# Mutating an antibody Fv against a HicA family toxin

Target, a type II toxin-antitoxin system HicA family toxin from Nitrososphaerota: MSLYNHDWRKVIKILKKFGFDVTRQRGSHLILKKDGKIISVPRHSPIAMPTLRSILIQAGISENDFVKFL

Starting Fv: VH: QVQLQQPGTELVNPGASLKMSCKTSGYTFTEFDIHWVKQTPGQGLEWIGAIYPKSGETSYSQKFKGKATLTTDTSSSTAYMQLSSLTSEDSAVYYCARLGEGYFDYWGQGTSVTVSS VL: QIVLTQSPSSLAVSVGEKVTLSCKSSQSLYFSDLNRNELAWYQQKSGRSPKLLLHWASTRASGVPDRFTGSGSGTDFTLTISSVKAEDLAVYYCQQNEEKPLTFGGGTKLEIK

The two are predicted to dock like this:
Amino acid sequence: MSLYNHDWRKVIKILKKFGFDVTRQRGSHLILKKDGKIISVPRHSPIAMPTLRSILIQAGISENDFVKFL
Amino acid sequence: QVQLQQPGTELVNPGASLKMSCKTSGYTFTEFDIHWVKQTPGQGLEWIGAIYPKSGETSYSQKFKGKATLTTDTSSSTAYMQLSSLTSEDSAVYYCARLGEGYFDYWGQGTSVTVSS
Amino acid sequence: QIVLTQSPSSLAVSVGEKVTLSCKSSQSLYFSDLNRNELAWYQQKSGRSPKLLLHWASTRASGVPDRFTGSGSGTDFTLTISSVKAEDLAVYYCQQNEEKPLTFGGGTKLEIK
């Protein structure tokens, strides 16, 4: 499956499997942290593919590793 | 001091379009999305949609898709809502509001729109 | 979408009385990742915009008097005014941020005798 238009709850669930924790919310975005990395995830669906790709780059997660959990 | 400023009253003809402003100050405009809310006596408070100024990303209530269009101008820290093809059912008070951590912490004073017959 | 049902629709009380307003949600508003309920309460006086009273069900916004308290979790929420003042004449709305579209309750109109 591609990175195309996923539910934010599913994206958060997968990011948690990679060790990120939801720490707070700013506006409509959830702030997740792992070992000094901070990422922002929209709290709405769908998450657009370019946005998800940017999140994965900032998180240091390869697209291949992420899609294994879809 | 966080402020959202809206024009107070708009009188418009049926069938026209109206673009209303929400000028913000007192915070970094791109950090928080702006939401729009319609208020009528019969239907109370209705969420129209939101825009995130940093990305321009929008979301809309299904009821308002095709009716409302949200934009921003980051150079002036201003959010806009355009209502198209106005009818008497669009007569209402329209608020802009900043979403904090899951709640609207700051509201504009509202724009009262009257669609004349 | 999540429906919020407020009761009563209106009530009139005397200054000094205790008031309890209900907001019931069609779905749980508990967000486990942040251990909070995604519910806010707003006060709206005639001719004015809504003003935030409480967020996350029970946390008072800055400057809100402590006579306003919120309680509840999941689907059932309560706003309590421990000793009503004349200035509390308003409509009170609950609002959820668990999922889009964001929705409001129908409001409770509080009148002062």

The site is rich in basic residues. It comprises helical residues Trp8, Arg9, Ile12 and Lys16, strand residues Val22 to Arg26, His29 and Leu30, and loop residues Gly27, Ser28, Arg43 and His44.

None of these antibodies was made or assayed, and all structures and outcomes are computed. The prefixes H: and L: mark the heavy and light chains, each numbered sequentially rather than by an antibody convention; unprefixed residues are the target's. Each variant is compared with the parent sequence, the best design up to that point.

## 1. L:Asp33Glu + L:Leu34Val

In CDR-L1, L:Asp33 forms a salt bridge with Lys16 and touches Val22, while L:Leu34 lies along Val22, Thr23 and Arg24. The variant strongly underperforms in silico. It has no reliable pose, so the longer acid and the shorter, branched side chain cannot be judged from their contacts.

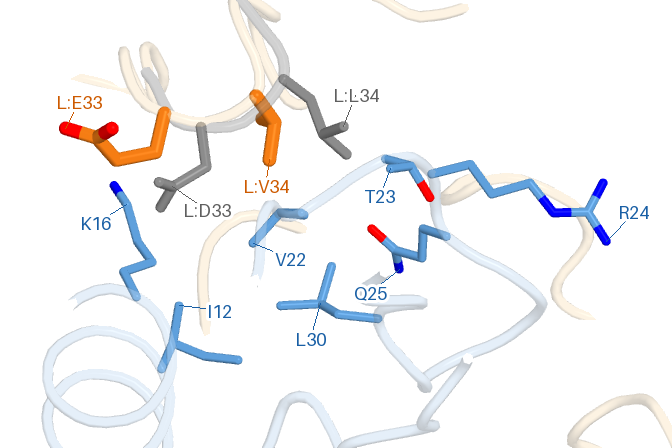
L:Asp33Glu + L:Leu34Val overlaid on the parent pose near Lys16 and Val22 to Gln25, with old side chains gray, new ones orange and target residues blue. Throughout, dashed lines are the polar contacts of just the one model drawn; the text follows the consensus of the predictions, so the two can differ.

## 2. H:Tyr52Gln + H:Glu57Gln

In CDR-H2, H:Tyr52 rests against His29 and H:Glu57 hydrogen-bonds to His44. The pair is predicted to be deleterious. The complex cannot be placed with confidence, leaving open whether the lost ring or the lost charge matters.

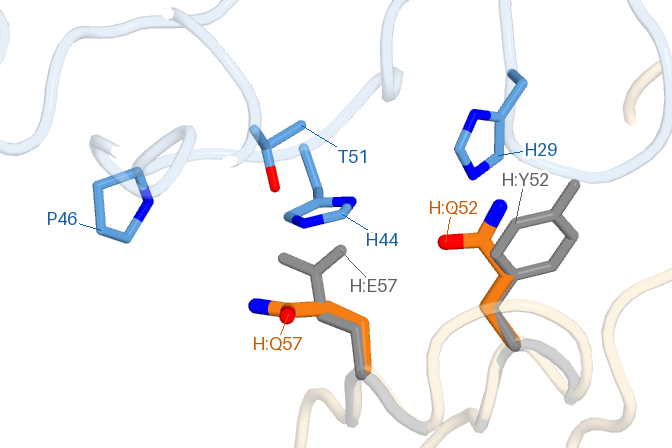
H:Tyr52Gln + H:Glu57Gln overlaid on the parent pose near His29 and His44.

## 3. L:Lys100Gln

L:Lys100 in CDR-L3 lies against His44. The modelled interface improves, and the mutation enters the parent sequence. Glutamine keeps the same contact, so the benefit plausibly comes from removing a positive charge facing a basic surface.

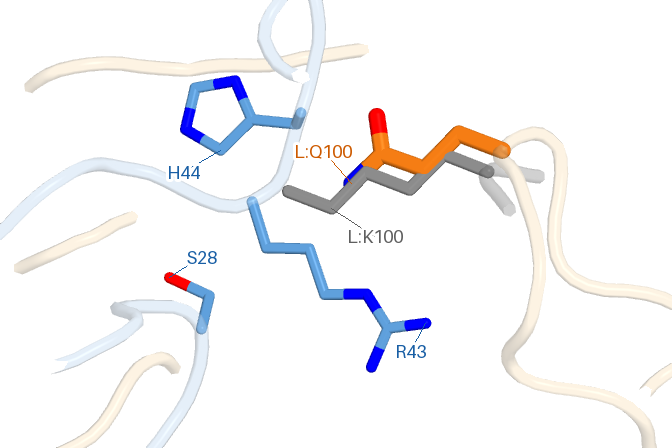
L:Lys100Gln with Ser28, Arg43 and His44.

## 4. H:Glu101Gln + L:Phe31Tyr

H:Glu101 in CDR-H3 contacts Gln25, and L:Phe31 in CDR-L1 sits against Trp8, Leu30 and Arg43. The combination is predicted to be neutral and is not retained. Tyrosine preserves the ring's packing, whereas glutamine only grazes Gln25 and Gly27. Both substitutions appear tolerated, although opposing effects could cancel.

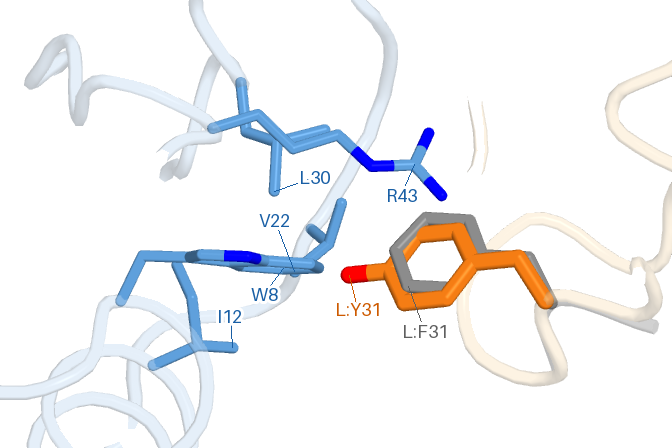
L:Phe31Tyr with Trp8, Leu30 and Arg43.

## 5. H:Asp33Glu + L:Glu99Asp

H:Asp33 in CDR-H1 hydrogen-bonds to the side chain and backbone of Ser28, and L:Glu99 in CDR-L3 pairs with Arg9. This variant outperforms in silico and becomes the parent sequence.

H:Glu33 keeps the Ser28 bonds and also reaches Gly27. L:Asp99 keeps the salt bridge and adds packing and a hydrogen bond with Trp8, despite approaching the like-charged Asp7. Elsewhere, H:Glu57 trades packing on His44 for a hydrogen bond to His29, and L:Glu98 gains a backbone hydrogen bond with Arg43. H:Tyr52 leaves His29, and H:Leu99 leaves Ser28. Adjusting the reach of the acids may improve the fit, but neither mutation can be credited alone.

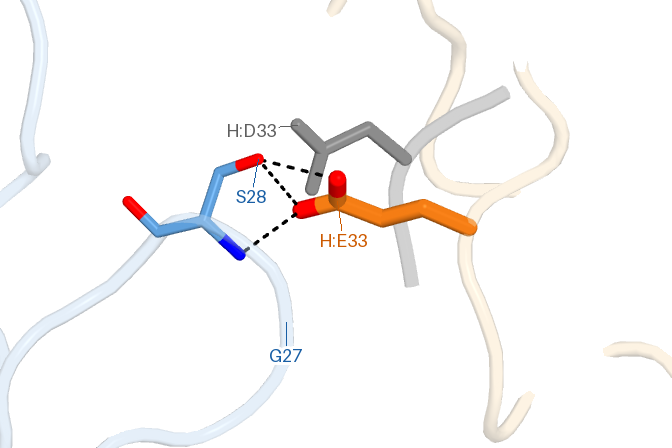
H:Asp33Glu with Gly27 and Ser28.

## 6. L:Asp33Ala + L:Asn97Asp

L:Asp33 engages Lys16 and Val22, while L:Asn97 in CDR-L3 only brushes Gln25 and Arg43. The modelled interface deteriorates sharply. Alanine retains just the Val22 contact and L:Asp97 stays peripheral, making the lost salt bridge the likelier cause.

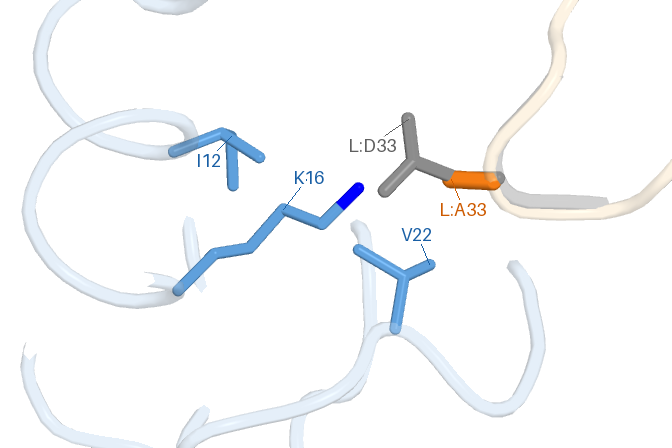
L:Asp33Ala with Ile12, Lys16 and Val22.

## 7. H:Gly102Asn + L:Asp33Gln

H:Gly102 in CDR-H3 makes marginal contact with Gln25, and L:Asp33 pairs with Lys16. Together the mutations are predicted to be deleterious. H:Asn102 packs against and hydrogen-bonds to Gln25, but L:Gln33 touches only Val22. The new bond apparently does not make up for losing Lys16.

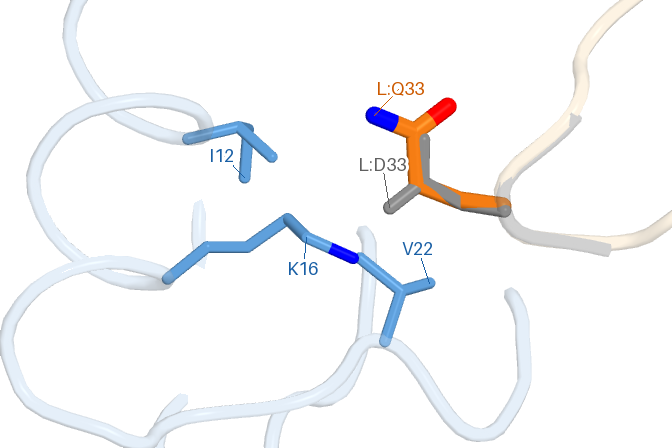
L:Asp33Gln with Ile12, Lys16 and Val22.

## 8. H:Glu101Leu + L:Leu34Val

H:Glu101 lies against Gln25 and hydrogen-bonds to its backbone; L:Leu34 covers Val22 to Arg24. The variant underperforms in silico by a wide margin, with no dependable pose. Valine also appears in variant 1, which suggests it is too short to cover the strand, though the leucine replacing H:Glu101 could contribute.

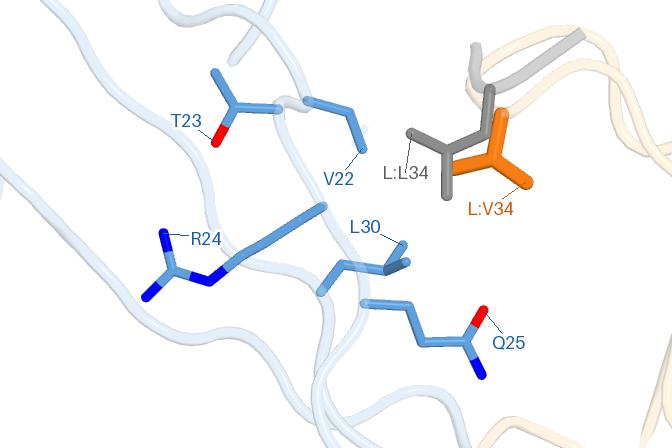
L:Leu34Val with Val22 to Gln25 and Leu30.

## 9. H:Glu33Phe + L:Leu34Phe

H:Glu33 contacts Gly27 and hydrogen-bonds to Ser28, while L:Leu34 rests on the Val22 strand. The predicted effect is strongly deleterious, and the pose is uncertain. A phenyl ring cannot reproduce the Ser28 hydrogen bonds, and added bulk at either position might disturb the fit.

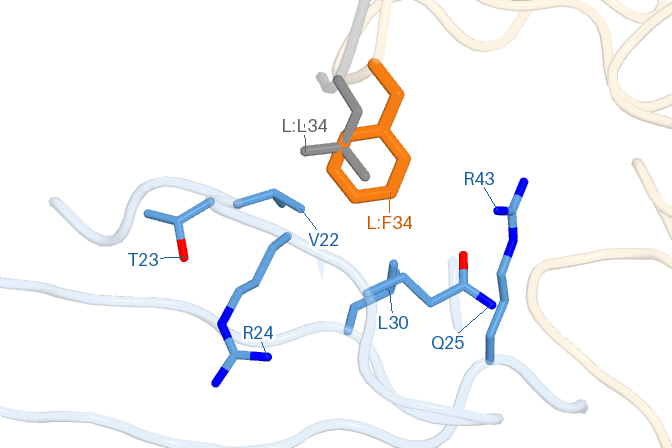
L:Leu34Phe with Val22 to Gln25, Leu30 and Arg43.

## 10. H:Glu31Arg + H:Gly100Glu

H:Glu31 in CDR-H1 forms a salt bridge with Arg26, and H:Gly100 in CDR-H3 just reaches Gly27. The pair is predicted to be beneficial, and both mutations are carried forward.

H:Glu100 makes a backbone-to-backbone hydrogen bond with Gly27, as glycine does in the starting design. H:Arg31 replaces the salt bridge with a like charge near Arg26, which would ordinarily be unfavorable. A better-positioned CDR-H3 may outweigh this, but the contacts do not fully explain the gain.

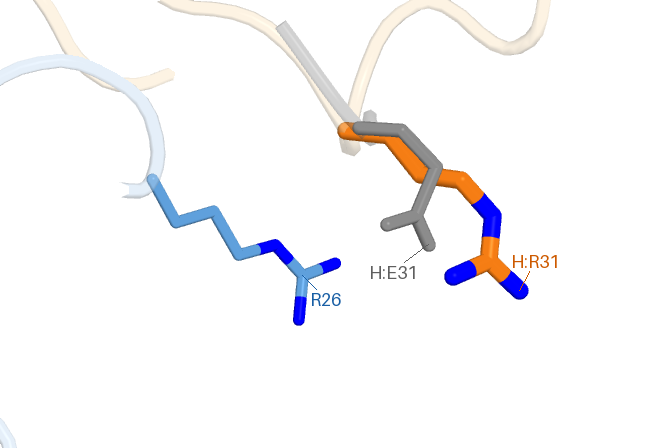
H:Glu31Arg with Arg26.

## 11. L:Asp33Leu

L:Asp33 bridges to Lys16 and touches Val22. With this single mutation, the modelled interface deteriorates markedly. Leucine packs against both residues but forms no salt bridge, and L:Asp99 loses its Trp8 hydrogen bond and its packing on Arg9. This isolated change suggests that hydrophobic contact cannot substitute for polar pairing with Lys16.

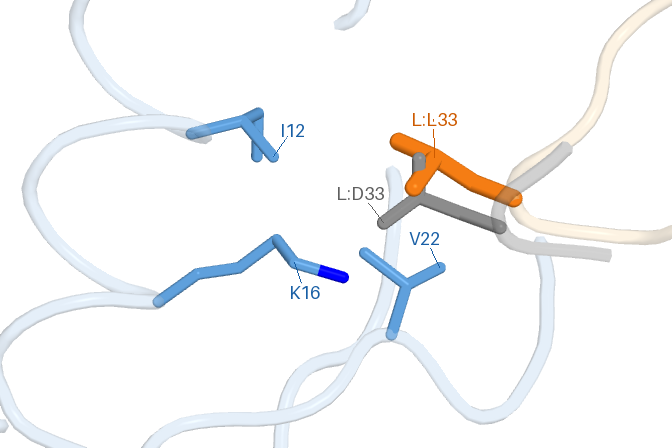
L:Asp33Leu with Ile12, Lys16 and Val22.

## 12. L:Phe31Tyr + L:Asp33Ser

L:Phe31 contacts Trp8, Leu30 and Arg43, close to the salt bridge between L:Asp33 and Lys16. The variant underperforms in silico. Tyrosine again preserves the packing, while serine touches Val22 and hydrogen-bonds to Lys16. Given the neutral variant 4, the missing charge is the probable cause; the hydrogen bond may explain why the decline is milder than with alanine or leucine.

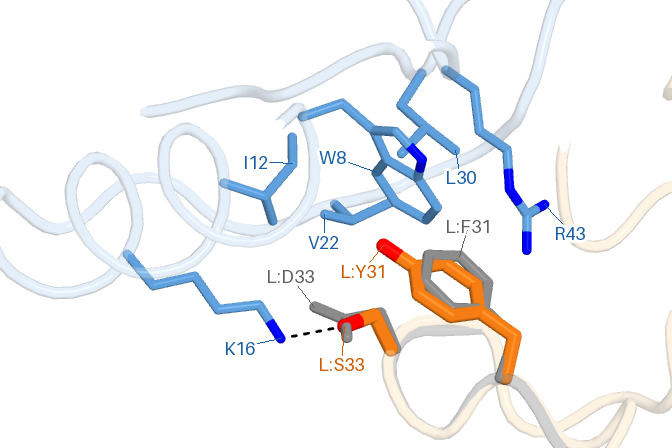
L:Phe31Tyr + L:Asp33Ser with Trp8, Lys16, Val22, Leu30 and Arg43.

## 13. L:Leu34Phe + L:Glu98Tyr

L:Leu34 lines Val22 to Arg24. L:Glu98 in CDR-L3 forms salt bridges with Arg9 and Arg43, plus a backbone hydrogen bond with the latter. These mutations are predicted to be highly deleterious. Phenylalanine extends its contacts to Gln25 and Leu30, and tyrosine meets Trp8 and keeps the backbone bond, but the salt bridges disappear. Extra packing seems a poor exchange for charge pairing.

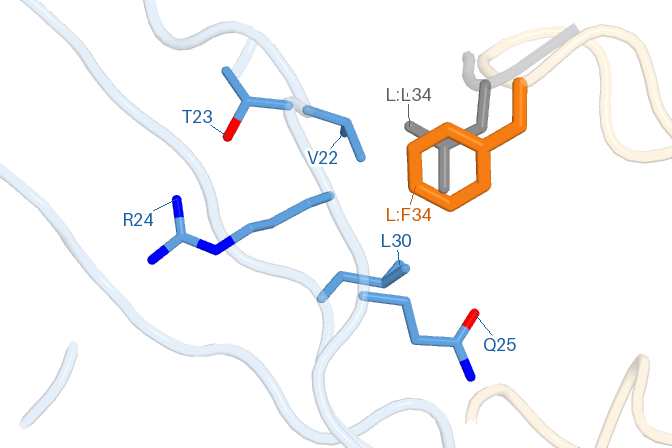
L:Leu34Phe with Val22 to Gln25 and Leu30.

## 14. L:Asp33Ala + L:Leu34Phe

The neighbors L:Asp33 and L:Leu34 together span Lys16 and Val22 to Arg24. A large deterioration of the modelled interface follows. Phenylalanine again reaches Gln25 and Leu30, while alanine touches only Val22. The lost salt bridge could account for the result, so the ring's own effect remains unresolved.

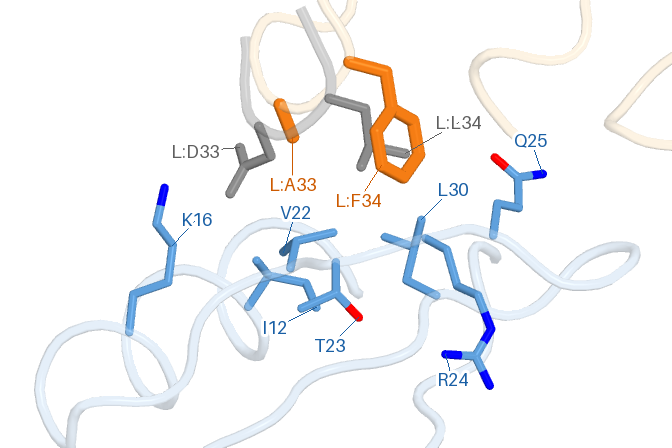
L:Asp33Ala + L:Leu34Phe with Lys16, Val22 to Gln25 and Leu30.

## 15. H:Glu33Asn + L:Glu98Trp

H:Glu33 hydrogen-bonds to the side chain and backbone of Ser28, and L:Glu98 pairs with Arg9 and Arg43. In silico, the variant underperforms severely. Asparagine still bonds to Ser28 but not to its backbone, and tryptophan keeps only the backbone bond with Arg43. H:Tyr52 regains His29, and L:Asn97 adds a backbone hydrogen bond with Arg43. These gains apparently cannot offset the removal of both acids.

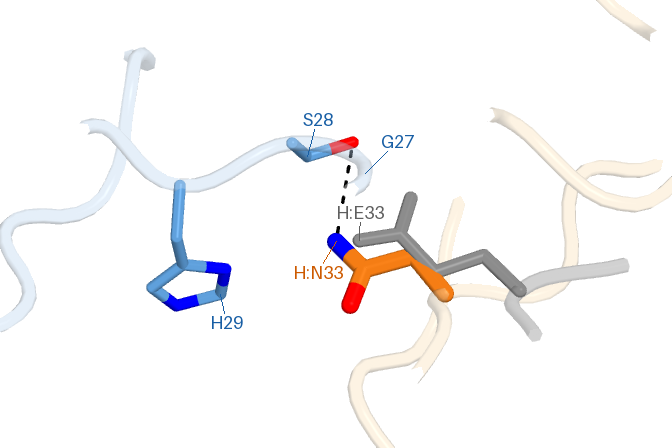
H:Glu33Asn with Gly27, Ser28 and His29.

## The final design and what the target favors

The best design is variant 10, carrying H:Glu31Arg + H:Asp33Glu + H:Gly100Glu + L:Glu99Asp + L:Lys100Gln. It far outperforms the starting Fv in silico, and its interface is modelled with confidence.

Final Fv: VH: QVQLQQPGTELVNPGASLKMSCKTSGYTFTRFEIHWVKQTPGQGLEWIGAIYPKSGETSYSQKFKGKATLTTDTSSSTAYMQLSSLTSEDSAVYYCARLEEGYFDYWGQGTSVTVSS VL: QIVLTQSPSSLAVSVGEKVTLSCKSSQSLYFSDLNRNELAWYQQKSGRSPKLLLHWASTRASGVPDRFTGSGSGTDFTLTISSVKAEDLAVYYCQQNEDQPLTFGGGTKLEIK

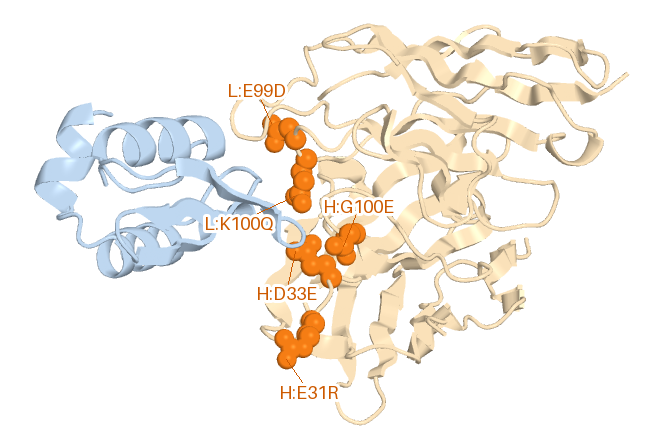
The final complex, with the target pale blue, the binder pale orange and side chains that differ from the start as orange spheres.

The predictions favor light-chain acids facing the target's basic residues: L:Asp33 at Lys16, L:Glu98 between Arg9 and Arg43, and L:Asp99 at Arg9 and Trp8. L:Glu38 also pairs with Arg43, though it is never varied. Beside His44, neutral L:Gln100 is preferred to lysine.

Packing comes from an aromatic ring at L:31, against Trp8, Leu30 and Arg43, and from L:Leu34 along Val22 to Arg24. Every variant replacing that leucine does much worse, although each carries another mutation. The heavy chain holds the Gly27–Ser28 loop through the carboxylate of H:Glu33 and the backbone of H:Glu100. Charge pairing is not required everywhere, since the salt bridge to Arg26 is given up in a variant that improves.

The predictions chiefly argue against replacing L:Asp33, L:Glu98 or H:Glu33 with uncharged side chains, especially hydrophobic ones, even when these add contact with the target.